The target is a bacterial peptidase M24 domain-containing protein.

Target sequence: MFGKASDKQRRVWDIVRKAQKAALKAARPGATCESVDRAARKVVEDAGFGPGYKFFAHRLGHGIGMEGHEYPYLVKGNTLVLEPGMTFSNEPGIYIYGEFGVRIEDCMVVTEKGARHLGGLEAESIDRPIGAD

Starting binder sequence: DLLDFQSVEELRPRLHRRRATNILIIYINNPDGSDTYLIYFRLGNVRFAVEVIQRGDRADQRSIARDRRTGEERVRDRRYRLPR

A model of the two together, with the target as the first chain:
Amino acid sequence: MFGKASDKQRRVWDIVRKAQKAALKAARPGATCESVDRAARKVVEDAGFGPGYKFFAHRLGHGIGMEGHEYPYLVKGNTLVLEPGMTFSNEPGIYIYGEFGVRIEDCMVVTEKGARHLGGLEAESIDRPIGAD
Amino acid sequence: DLLDFQSVEELRPRLHRRRATNILIIYINNPDGSDTYLIYFRLGNVRFAVEVIQRGDRADQRSIARDRRTGEERVRDRRYRLPR
């Protein structure tokens, strides 16, 4: 059954969404892979779900090539520089052990001046996870 | 078939390979000891909502697919054992 989100689930979703948006804004030609992860992770940490990997328990994302997987990772320590046409998953999450977890994922492509999500539409709240009908 | 998985972990790679968008996964630890996964995503014009309730080694799955252009909706229920 698809019930209503709790107030805490709603707040966590908002934080995860904000982290995803921060990563999208940071993703641009010339940025490093680690800087994109750092942008999302800082939002999560600033919201009180830190430090580091405690609640956001994985790297931000990974490359999506012609084969549909992997390298390079959006992760701390990866200094590879983004170039137009590169694609990555953008998938921040917050996991509260014994309670719940929330993860939002989209694919993004680096453009000449920034990045965009391939889906194009973005949900405005946890109660409507996909855009308007 | 995309929705014929035996675990939620199996679904994520499938979503990625199919280039699903707007993926939301909510994982809930219920007071009765069961776990609920709420999974939403889009493939083109089709929106999916999937609920998996895991109780012990068993899972009950309900999937709803709605085509945004036609309004057609398909509901599918599955019950299966979780892998060890």

All structures here are computer models, and every effect on binding is predicted from them rather than measured.

What happens when the starting binder takes two mutations in its first strand, Ile26 to Glu and Tyr27 to Thr? Ile26 rests against target Ile126, and Tyr27 pairs its backbone with that of target Gly101.

Prediction: Predicted affinity decreases sharply, so the starting design remains the parent sequence, the best so far and the basis of the next variant. The mutated binder cannot be placed reliably on the target, leaving its contacts and each mutation's role unknown.

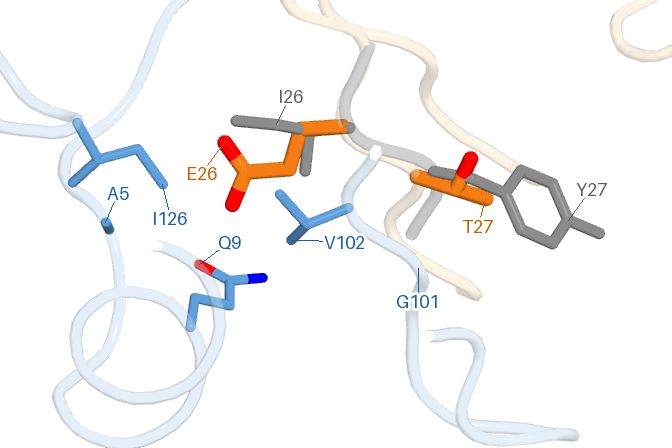
Ile26 to Glu and Tyr27 to Thr, overlaid on the earlier pose near target Gly101, Val102 and Ile126, with old side chains gray, new ones orange and target residues blue. Only one of the repeated predictions is pictured each time, with dashes for its possible hydrogen bonds; the discussion ignores those that don't recur across predictions.

How does Ile26 to Ala fare alone, shortening the side chain that meets target Ile126?

Prediction: The variant is computed to be about level with the parent sequence and is not kept. The binder shifts, bringing Ala26 against target Trp13 and forming new backbone hydrogen bonds to target Arg103 and Glu105. This rearrangement may compensate for the smaller side chain.

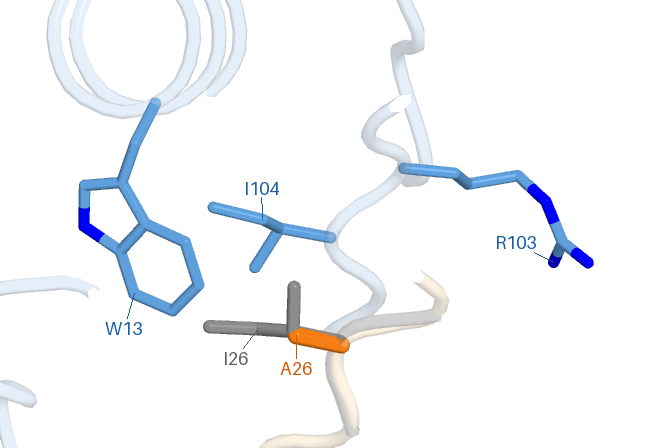
Ile26 to Ala near target Trp13, Arg103 and Ile104, with the old binder overlaid on the new pose.

Glu51, in the binder's third strand, lies against target Phe2. What does Glu51 to Arg do?

Prediction: Predicted affinity increases, and this variant becomes the parent sequence. Arg51 still meets Phe2, now joined by binder Arg62 and Ile64. Arginine's long chain and flat, positive tip plausibly suit an aromatic ring better than a carboxylate does.

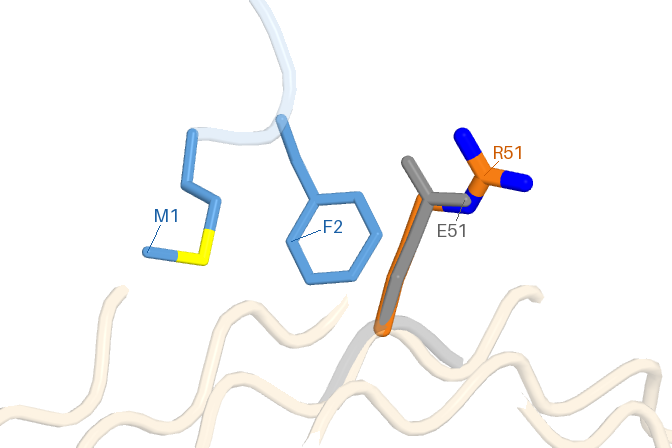
Glu51 to Arg beside target Met1 and Phe2.

Binder loop residue Asn22 hydrogen bonds through its backbone to target Asp106 and through its side chain to the backbone of target Leu121. What follows from Asn22 to Leu?

Prediction: The mutation is computed to be strongly unfavorable, and Asn22 stays. Leu22 only grazes target Asp106 and Gly119. Leucine's side chain cannot hydrogen bond, so the loop probably loses a polar anchor.

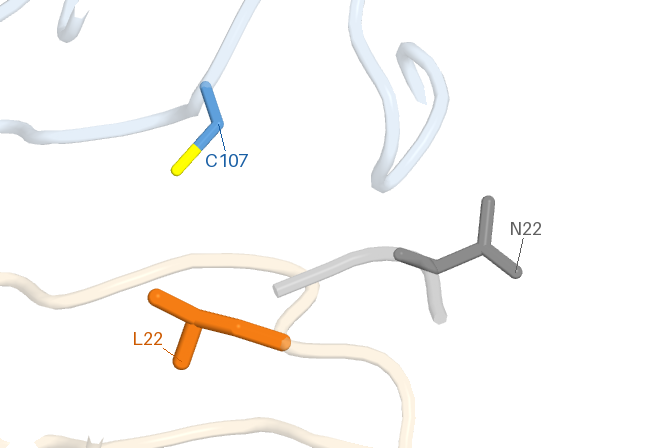
Asn22 to Leu near target Cys107, with the old binder overlaid on the new pose.

What if Arg42 to Asp, in the second strand, is paired with Ala49 to Gln, in the third? Arg42 hydrogen bonds to the backbone of target Gly119 and touches target Leu121 and Ile130, while Ala49 sits against target Met1 and Phe2.

Prediction: The pair comes out far behind in the prediction and is dropped. Asp42 has no lasting target contact, Gln49 meets Phe2 and Ile130, and the binder shifts, losing hydrogen bonds from its Asn22 and Asn29. Either the shorter reach at 42 or crowding at 49 could be responsible.

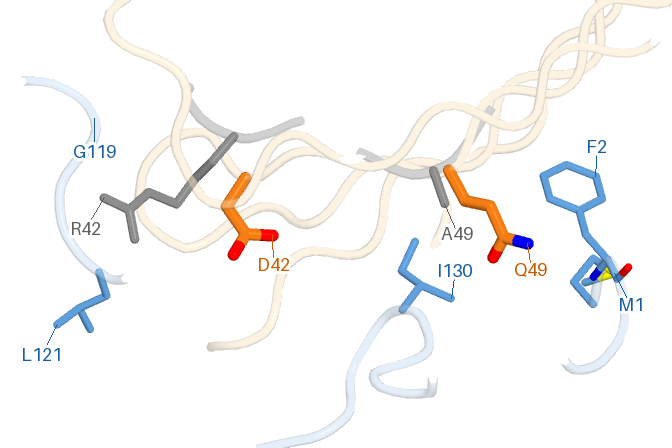
Arg42 to Asp and Ala49 to Gln, with target Met1, Phe2, Gly119, Leu121 and Ile130.

How do Tyr40 to Asn, Phe48 to Thr and Arg68 to Glu act together? Second-strand Tyr40 contacts target Phe2 and Pro129, third-strand Phe48 brushes target Ile130, and loop residue Arg68 forms a salt bridge with target Asp133.

Prediction: Predicted affinity decreases greatly, and none is kept. Asn40 touches Ile130 instead, while Thr48 and Glu68 make no consistent target contact. Lost aromatic packing and the broken salt bridge are both plausible causes.

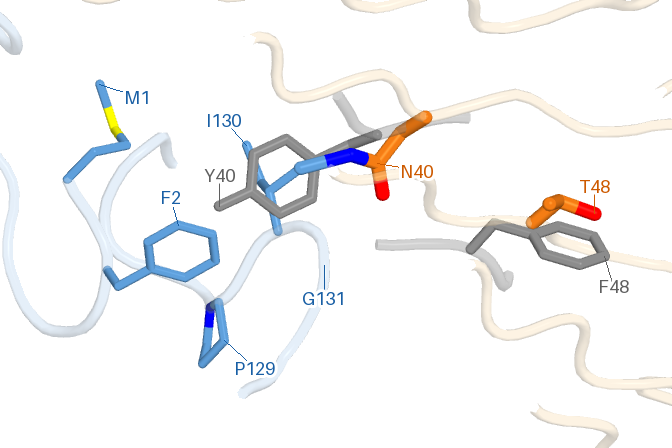
Tyr40 to Asn and Phe48 to Thr, with target Phe2, Pro129 and Ile130.

In the binder's helix, Arg12 forms salt bridges with target Glu91 and Glu105 but lies near target Arg59 and Arg103. Binder loop residue Thr21 touches target Gly119, and binder Ile26 meets target Ile126. What comes of Arg12 to Glu, Thr21 to Ser and Ile26 to Phe?

Prediction: Computed affinity is essentially unchanged, so the parent sequence stands. Glu12 pairs with Arg103 but faces Glu91 and Glu105, suggesting that either charge meets both attraction and repulsion here. Ser21 makes only faint contact, while Phe26 adds target Val102, so gains and losses may cancel.

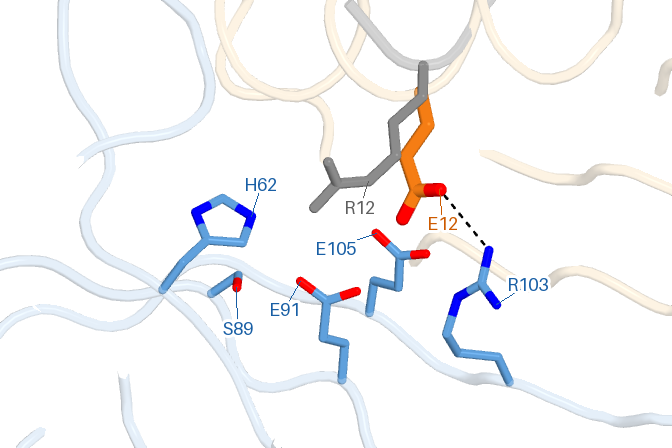
Arg12 to Glu among target His62, Glu91, Arg103 and Glu105.

Neither Ala59, in the binder's fourth strand, nor Pro83, near its end, has a persistent target contact. What is expected of Ala59 to Val with Pro83 to Arg?

Prediction: This variant comes out ahead in the prediction, and both mutations carry forward. Neither new residue engages the target, so direct contacts do not explain the gain. Elsewhere, binder Glu9 gains a salt bridge to target Arg103, and binder Tyr27 settles against target Tyr95 and Gly101.

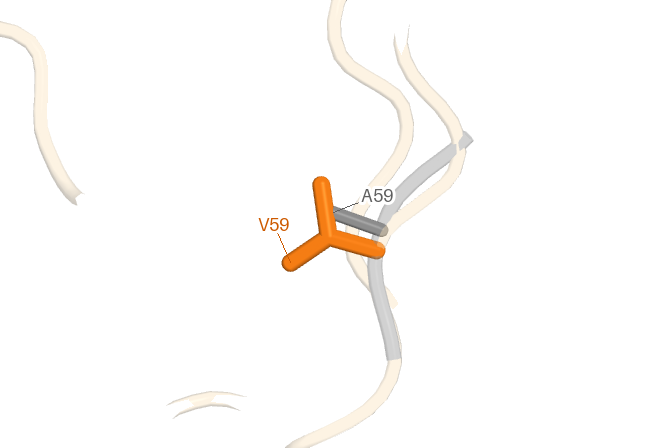
Ala59 to Val, with no target residue near enough to be drawn.

Leu38, in the binder's second strand, leans on target Phe2. How does Leu38 to Met compare?

Prediction: Predicted affinity decreases, and Leu38 is retained. Met38 still reaches Phe2, and the binder's helix even gains contact with target His69. The contacts offer no clear explanation, though branched leucine may fit the ring more snugly than flexible methionine.

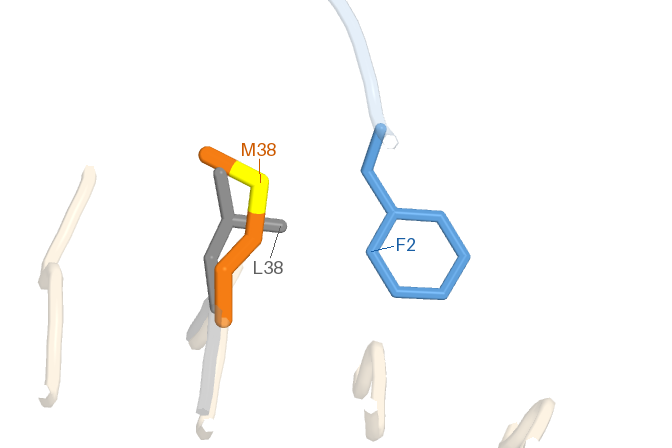
Leu38 to Met beside target Phe2.

What about Pro13 to Val, in the helix, with Tyr37 to Arg, in the second strand? Neither original residue stays in contact with the target.

Prediction: The combination is computed to be favorable and becomes the parent sequence. Val13 just brushes target Glu67, Arg37 finds no regular partner, and binder Glu9 loses its salt bridge. The contacts do not account for the gain, but replacing proline might steady the helix.

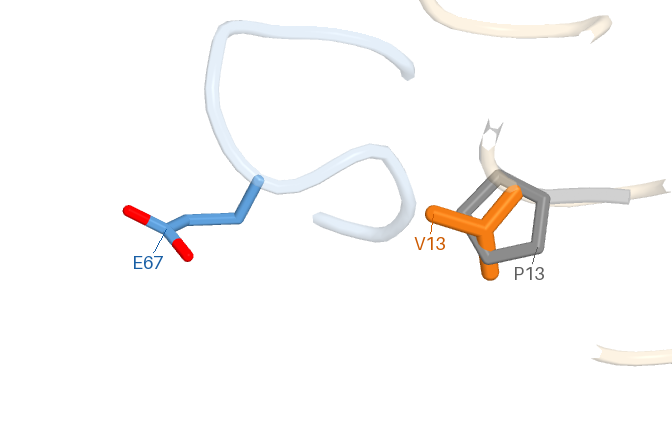
Pro13 to Val near target Glu67.

Binder loop residues Arg19 and Arg68 respectively graze target Ile64 and rest on target Asp133, while fourth-strand Arg62 contacts target Phe2. What results from Arg19 to Trp, Arg62 to Tyr and Arg68 to Lys?

Prediction: Predicted affinity increases, and all three enter the parent sequence. Trp19 spreads over target Ile64, Cys107 and Leu118, Tyr62 keeps the Phe2 contact, and Lys68 scarcely reaches Asp133. Binder His16 also gains contact with target His62 and Gly68, and the Glu9 salt bridge returns. Covering a hydrophobic patch with tryptophan's large ring is a plausible reason, although no variant isolates it.

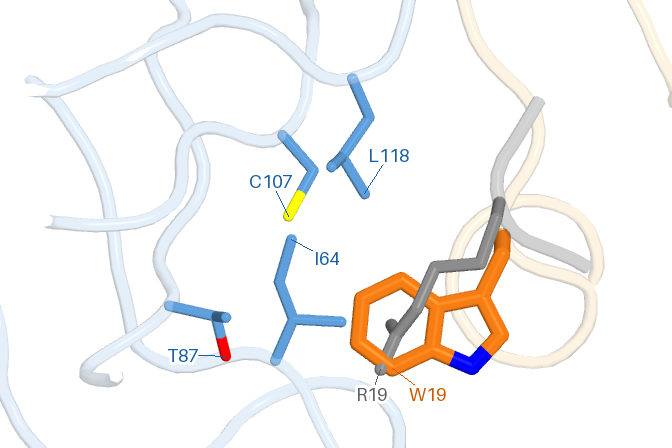
Arg19 to Trp with target Ile64, Thr87, Cys107 and Leu118.

Ile23, in the binder's first strand, lies against target Glu105 and pairs with its backbone. What is the effect of Ile23 to His?

Prediction: The variant falls far behind in the prediction and is discarded. His23 keeps those contacts and adds a hydrogen bond to Glu105, but binder Glu9, Arg12 and His16 lose contacts with target Arg103 or His62. The polar ring may disturb the helix's fit, costing more than the new bond supplies.

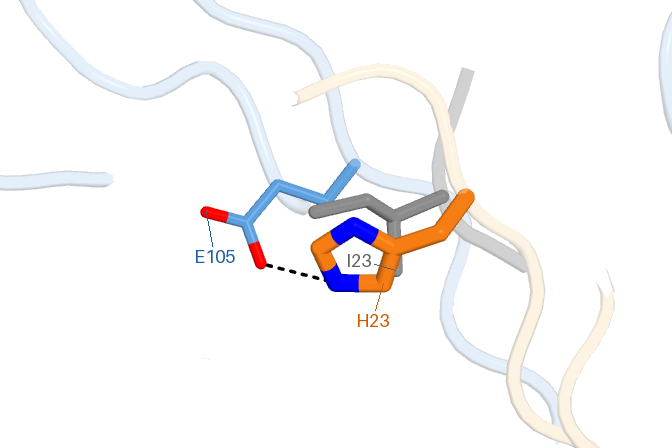
Ile23 to His beside target Glu105.

What does Arg17 to Lys do, at a helix position that touches target Glu67?

Prediction: The mutation is computed to be roughly neutral and is not adopted. Lys17 loses regular contact with the target, which suggests that touching Glu67 contributes little.

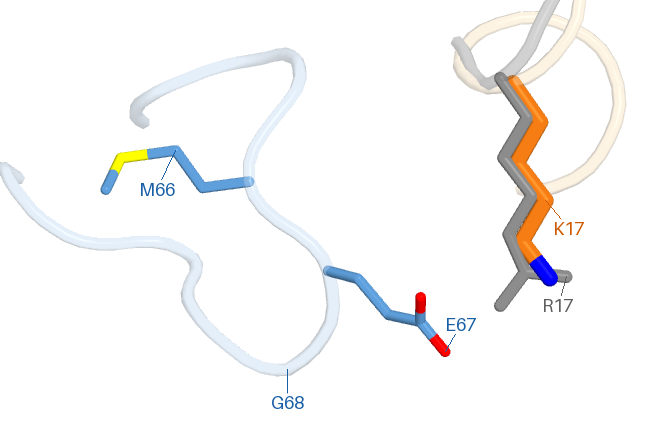
Arg17 to Lys near target Met66, Glu67 and Gly68.

How does a variant with Arg17 to Glu, Ile28 to Leu and Tyr40 to Glu fare? Arg17 touches target Glu67, and first-strand Ile28 skims target Gln9, Glu99 and Phe100. Tyr40 now nestles among target Met1, Phe2, Pro129, Gly131 and Ala132, hydrogen bonding to the Phe2 backbone.

Prediction: Predicted affinity decreases steeply, leaving the parent sequence in place. Glu17 and Leu28 keep their predecessors' contacts, but Glu40 only brushes target Met1 and Arg128, and binder Leu24 parts from Pro129. Losing tyrosine from a largely nonpolar site is the likeliest cause, though the other mutations may contribute.

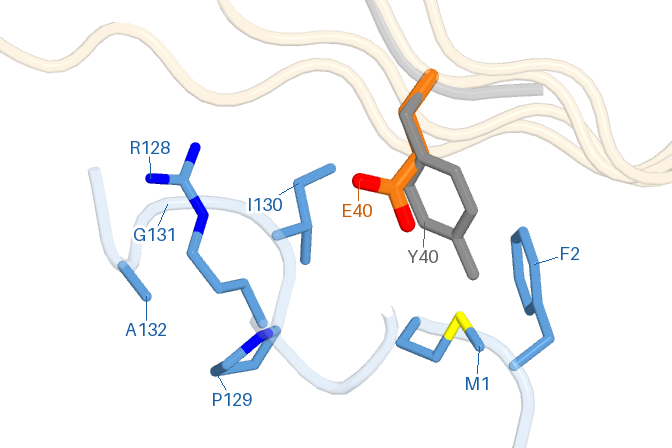
Tyr40 to Glu with target Met1, Phe2 and the stretch from Arg128 to Ala132.

Binder Thr21 now contacts target Leu118 and Gly119, and first-strand Leu24 sits against target Trp13 and Pro129. What happens with Thr21 to Ser plus Leu24 to Phe?

Prediction: Together they are computed to be unfavorable, and neither is kept. Ser21 loses Leu118, while Phe24 retains leucine's partners. Ser21 appeared earlier in a neutral variant, hinting that the bulkier ring fits poorly, but neither mutation is tested alone.

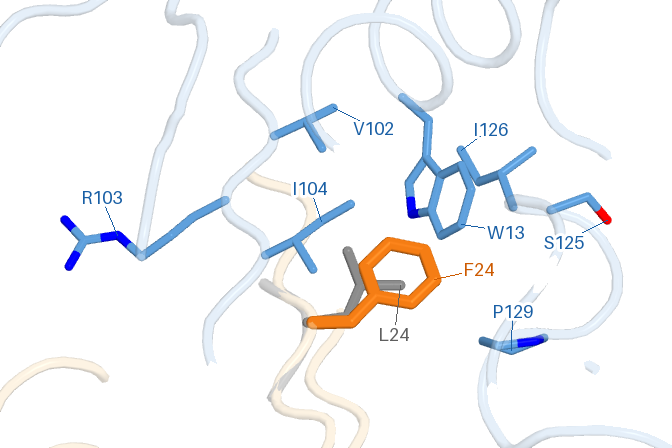
Leu24 to Phe near target Trp13, Ile104, Ile126 and Pro129.

Where do Ile26 to Met and Arg51 to Leu lead? In the parent sequence, Ile26 touches target Met1 and Ile126, and Arg51 lies against target Phe2.

Prediction: This variant comes out behind in the prediction and is set aside. Met26 reaches target Gln9, Val102 and Ile126, and Leu51 still meets Phe2, but binder Tyr40 loses target Gly131 and Ala132. Since position 26 tolerates alanine and Arg51 is favorable alone in earlier variants, losing the arginine is the more likely cause.

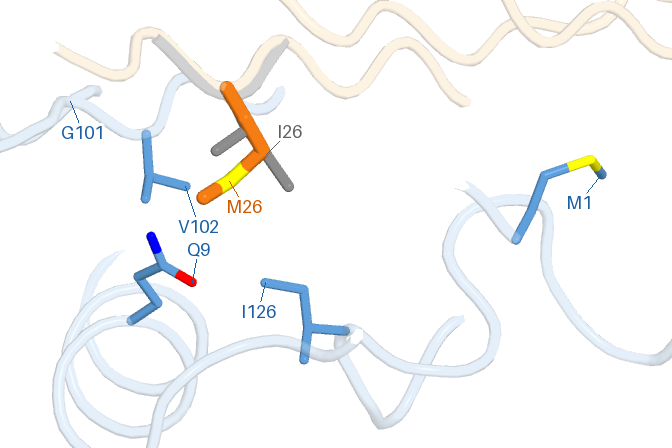
Ile26 to Met with target Met1, Gln9, Val102 and Ile126.

First-strand Ile25 presses against target Arg103 and pairs with its backbone, while binder Tyr40 bridges target Phe2 and the target loop around Pro129. What do Ile25 to Gln and Tyr40 to His do?

Prediction: A large decrease in affinity is predicted, so both are dropped. Gln25 keeps only the backbone pairing. His40 touches target Met1, Pro129 and Ile130 but loses Phe2, hydrogen bond included. Poorer packing at either position could explain the loss.

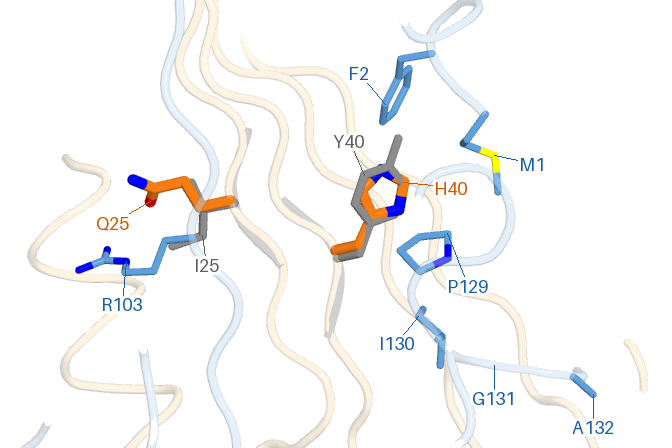
Ile25 to Gln and Tyr40 to His, with target Met1, Phe2, Arg103, Pro129 and Ile130.

Val50, in the binder's third strand, makes only glancing contact with target Phe2. What is expected of Val50 to Glu?

Prediction: It is computed to be highly unfavorable, and Val50 stays. Glu50 touches Phe2 just as lightly, yet binder Glu9 and Arg12 lose salt bridges to target Arg103 and Glu91, respectively. Valine may support the binder's own fold, which a charge could disrupt.

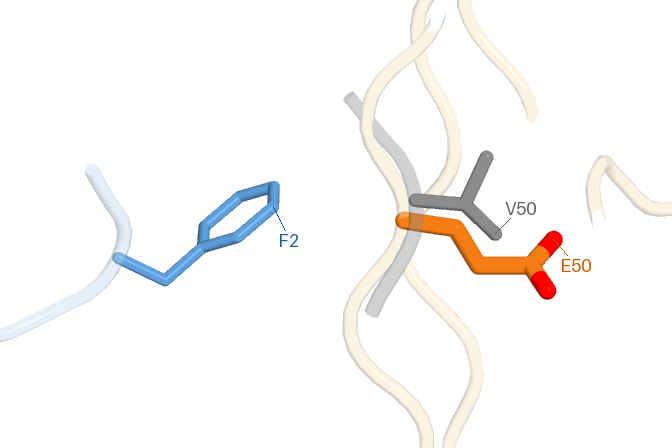
Val50 to Glu near target Phe2.

What follows from Tyr27 to Lys? Binder Tyr27 rests on target Tyr95 and Gly101 and pairs with the Gly101 backbone.

Prediction: The variant comes out far behind in the prediction, and Tyr27 remains. Lys27 preserves the backbone pairing but loses the packing, and binder Ile25 no longer presses on target Arg103. The aromatic ring probably helps seat the strand, consistent with the large loss for the earlier variant containing Thr27.

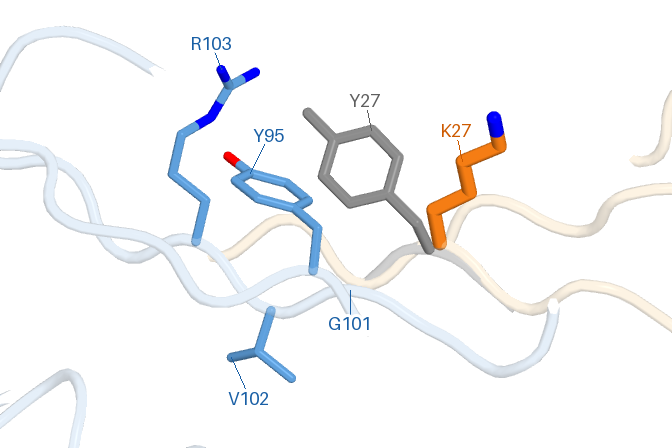
Tyr27 to Lys with target Tyr95, Gly101, Val102 and Arg103.

The best design overall carries Pro13 to Val, Arg19 to Trp, Tyr37 to Arg, Glu51 to Arg, Ala59 to Val, Arg62 to Tyr, Arg68 to Lys and Pro83 to Arg. It comes out far ahead of the starting binder in the prediction, with a confidently modelled interface.

Final binder sequence: DLLDFQSVEELRVRLHRRWATNILIIYINNPDGSDTRLIYFRLGNVRFAVRVIQRGDRVDQYSIARDKRTGEERVRDRRYRLRR

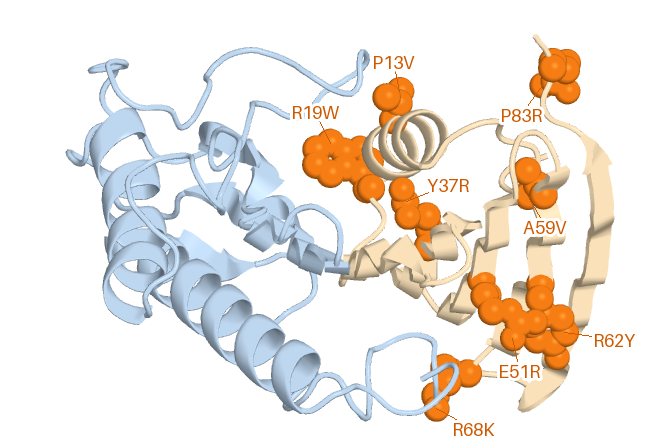
The final complex, with the target pale blue, the binder pale orange and side chains that differ from the start as orange spheres.

Against this target, the predictions favor a binder strand whose positions 23, 25, 27 and 29 pair with the backbone of target Glu105, Arg103, Gly101 and Glu99. Its side chains matter too: the best design has branched hydrophobic residues at 23 to 25 and tyrosine at 27, preceded by a hydrogen-bonding Asn22. Binder position 26 is more tolerant, as is 17 toward lysine.

They also favor surrounding target Phe2 with binder Leu38, Tyr40, a small Ala49 and Arg51. With less certainty, since the evidence comes from combined mutations, they favor a long Arg42, an aromatic residue at 62, and a large ring at 19 over target Ile64, Cys107 and Leu118.

The changes to avoid, by these predictions, are polar or charged replacements for binder Ile23, Tyr27 and Val50, probably also for Ile25 and Tyr40, and leucine in place of Asn22.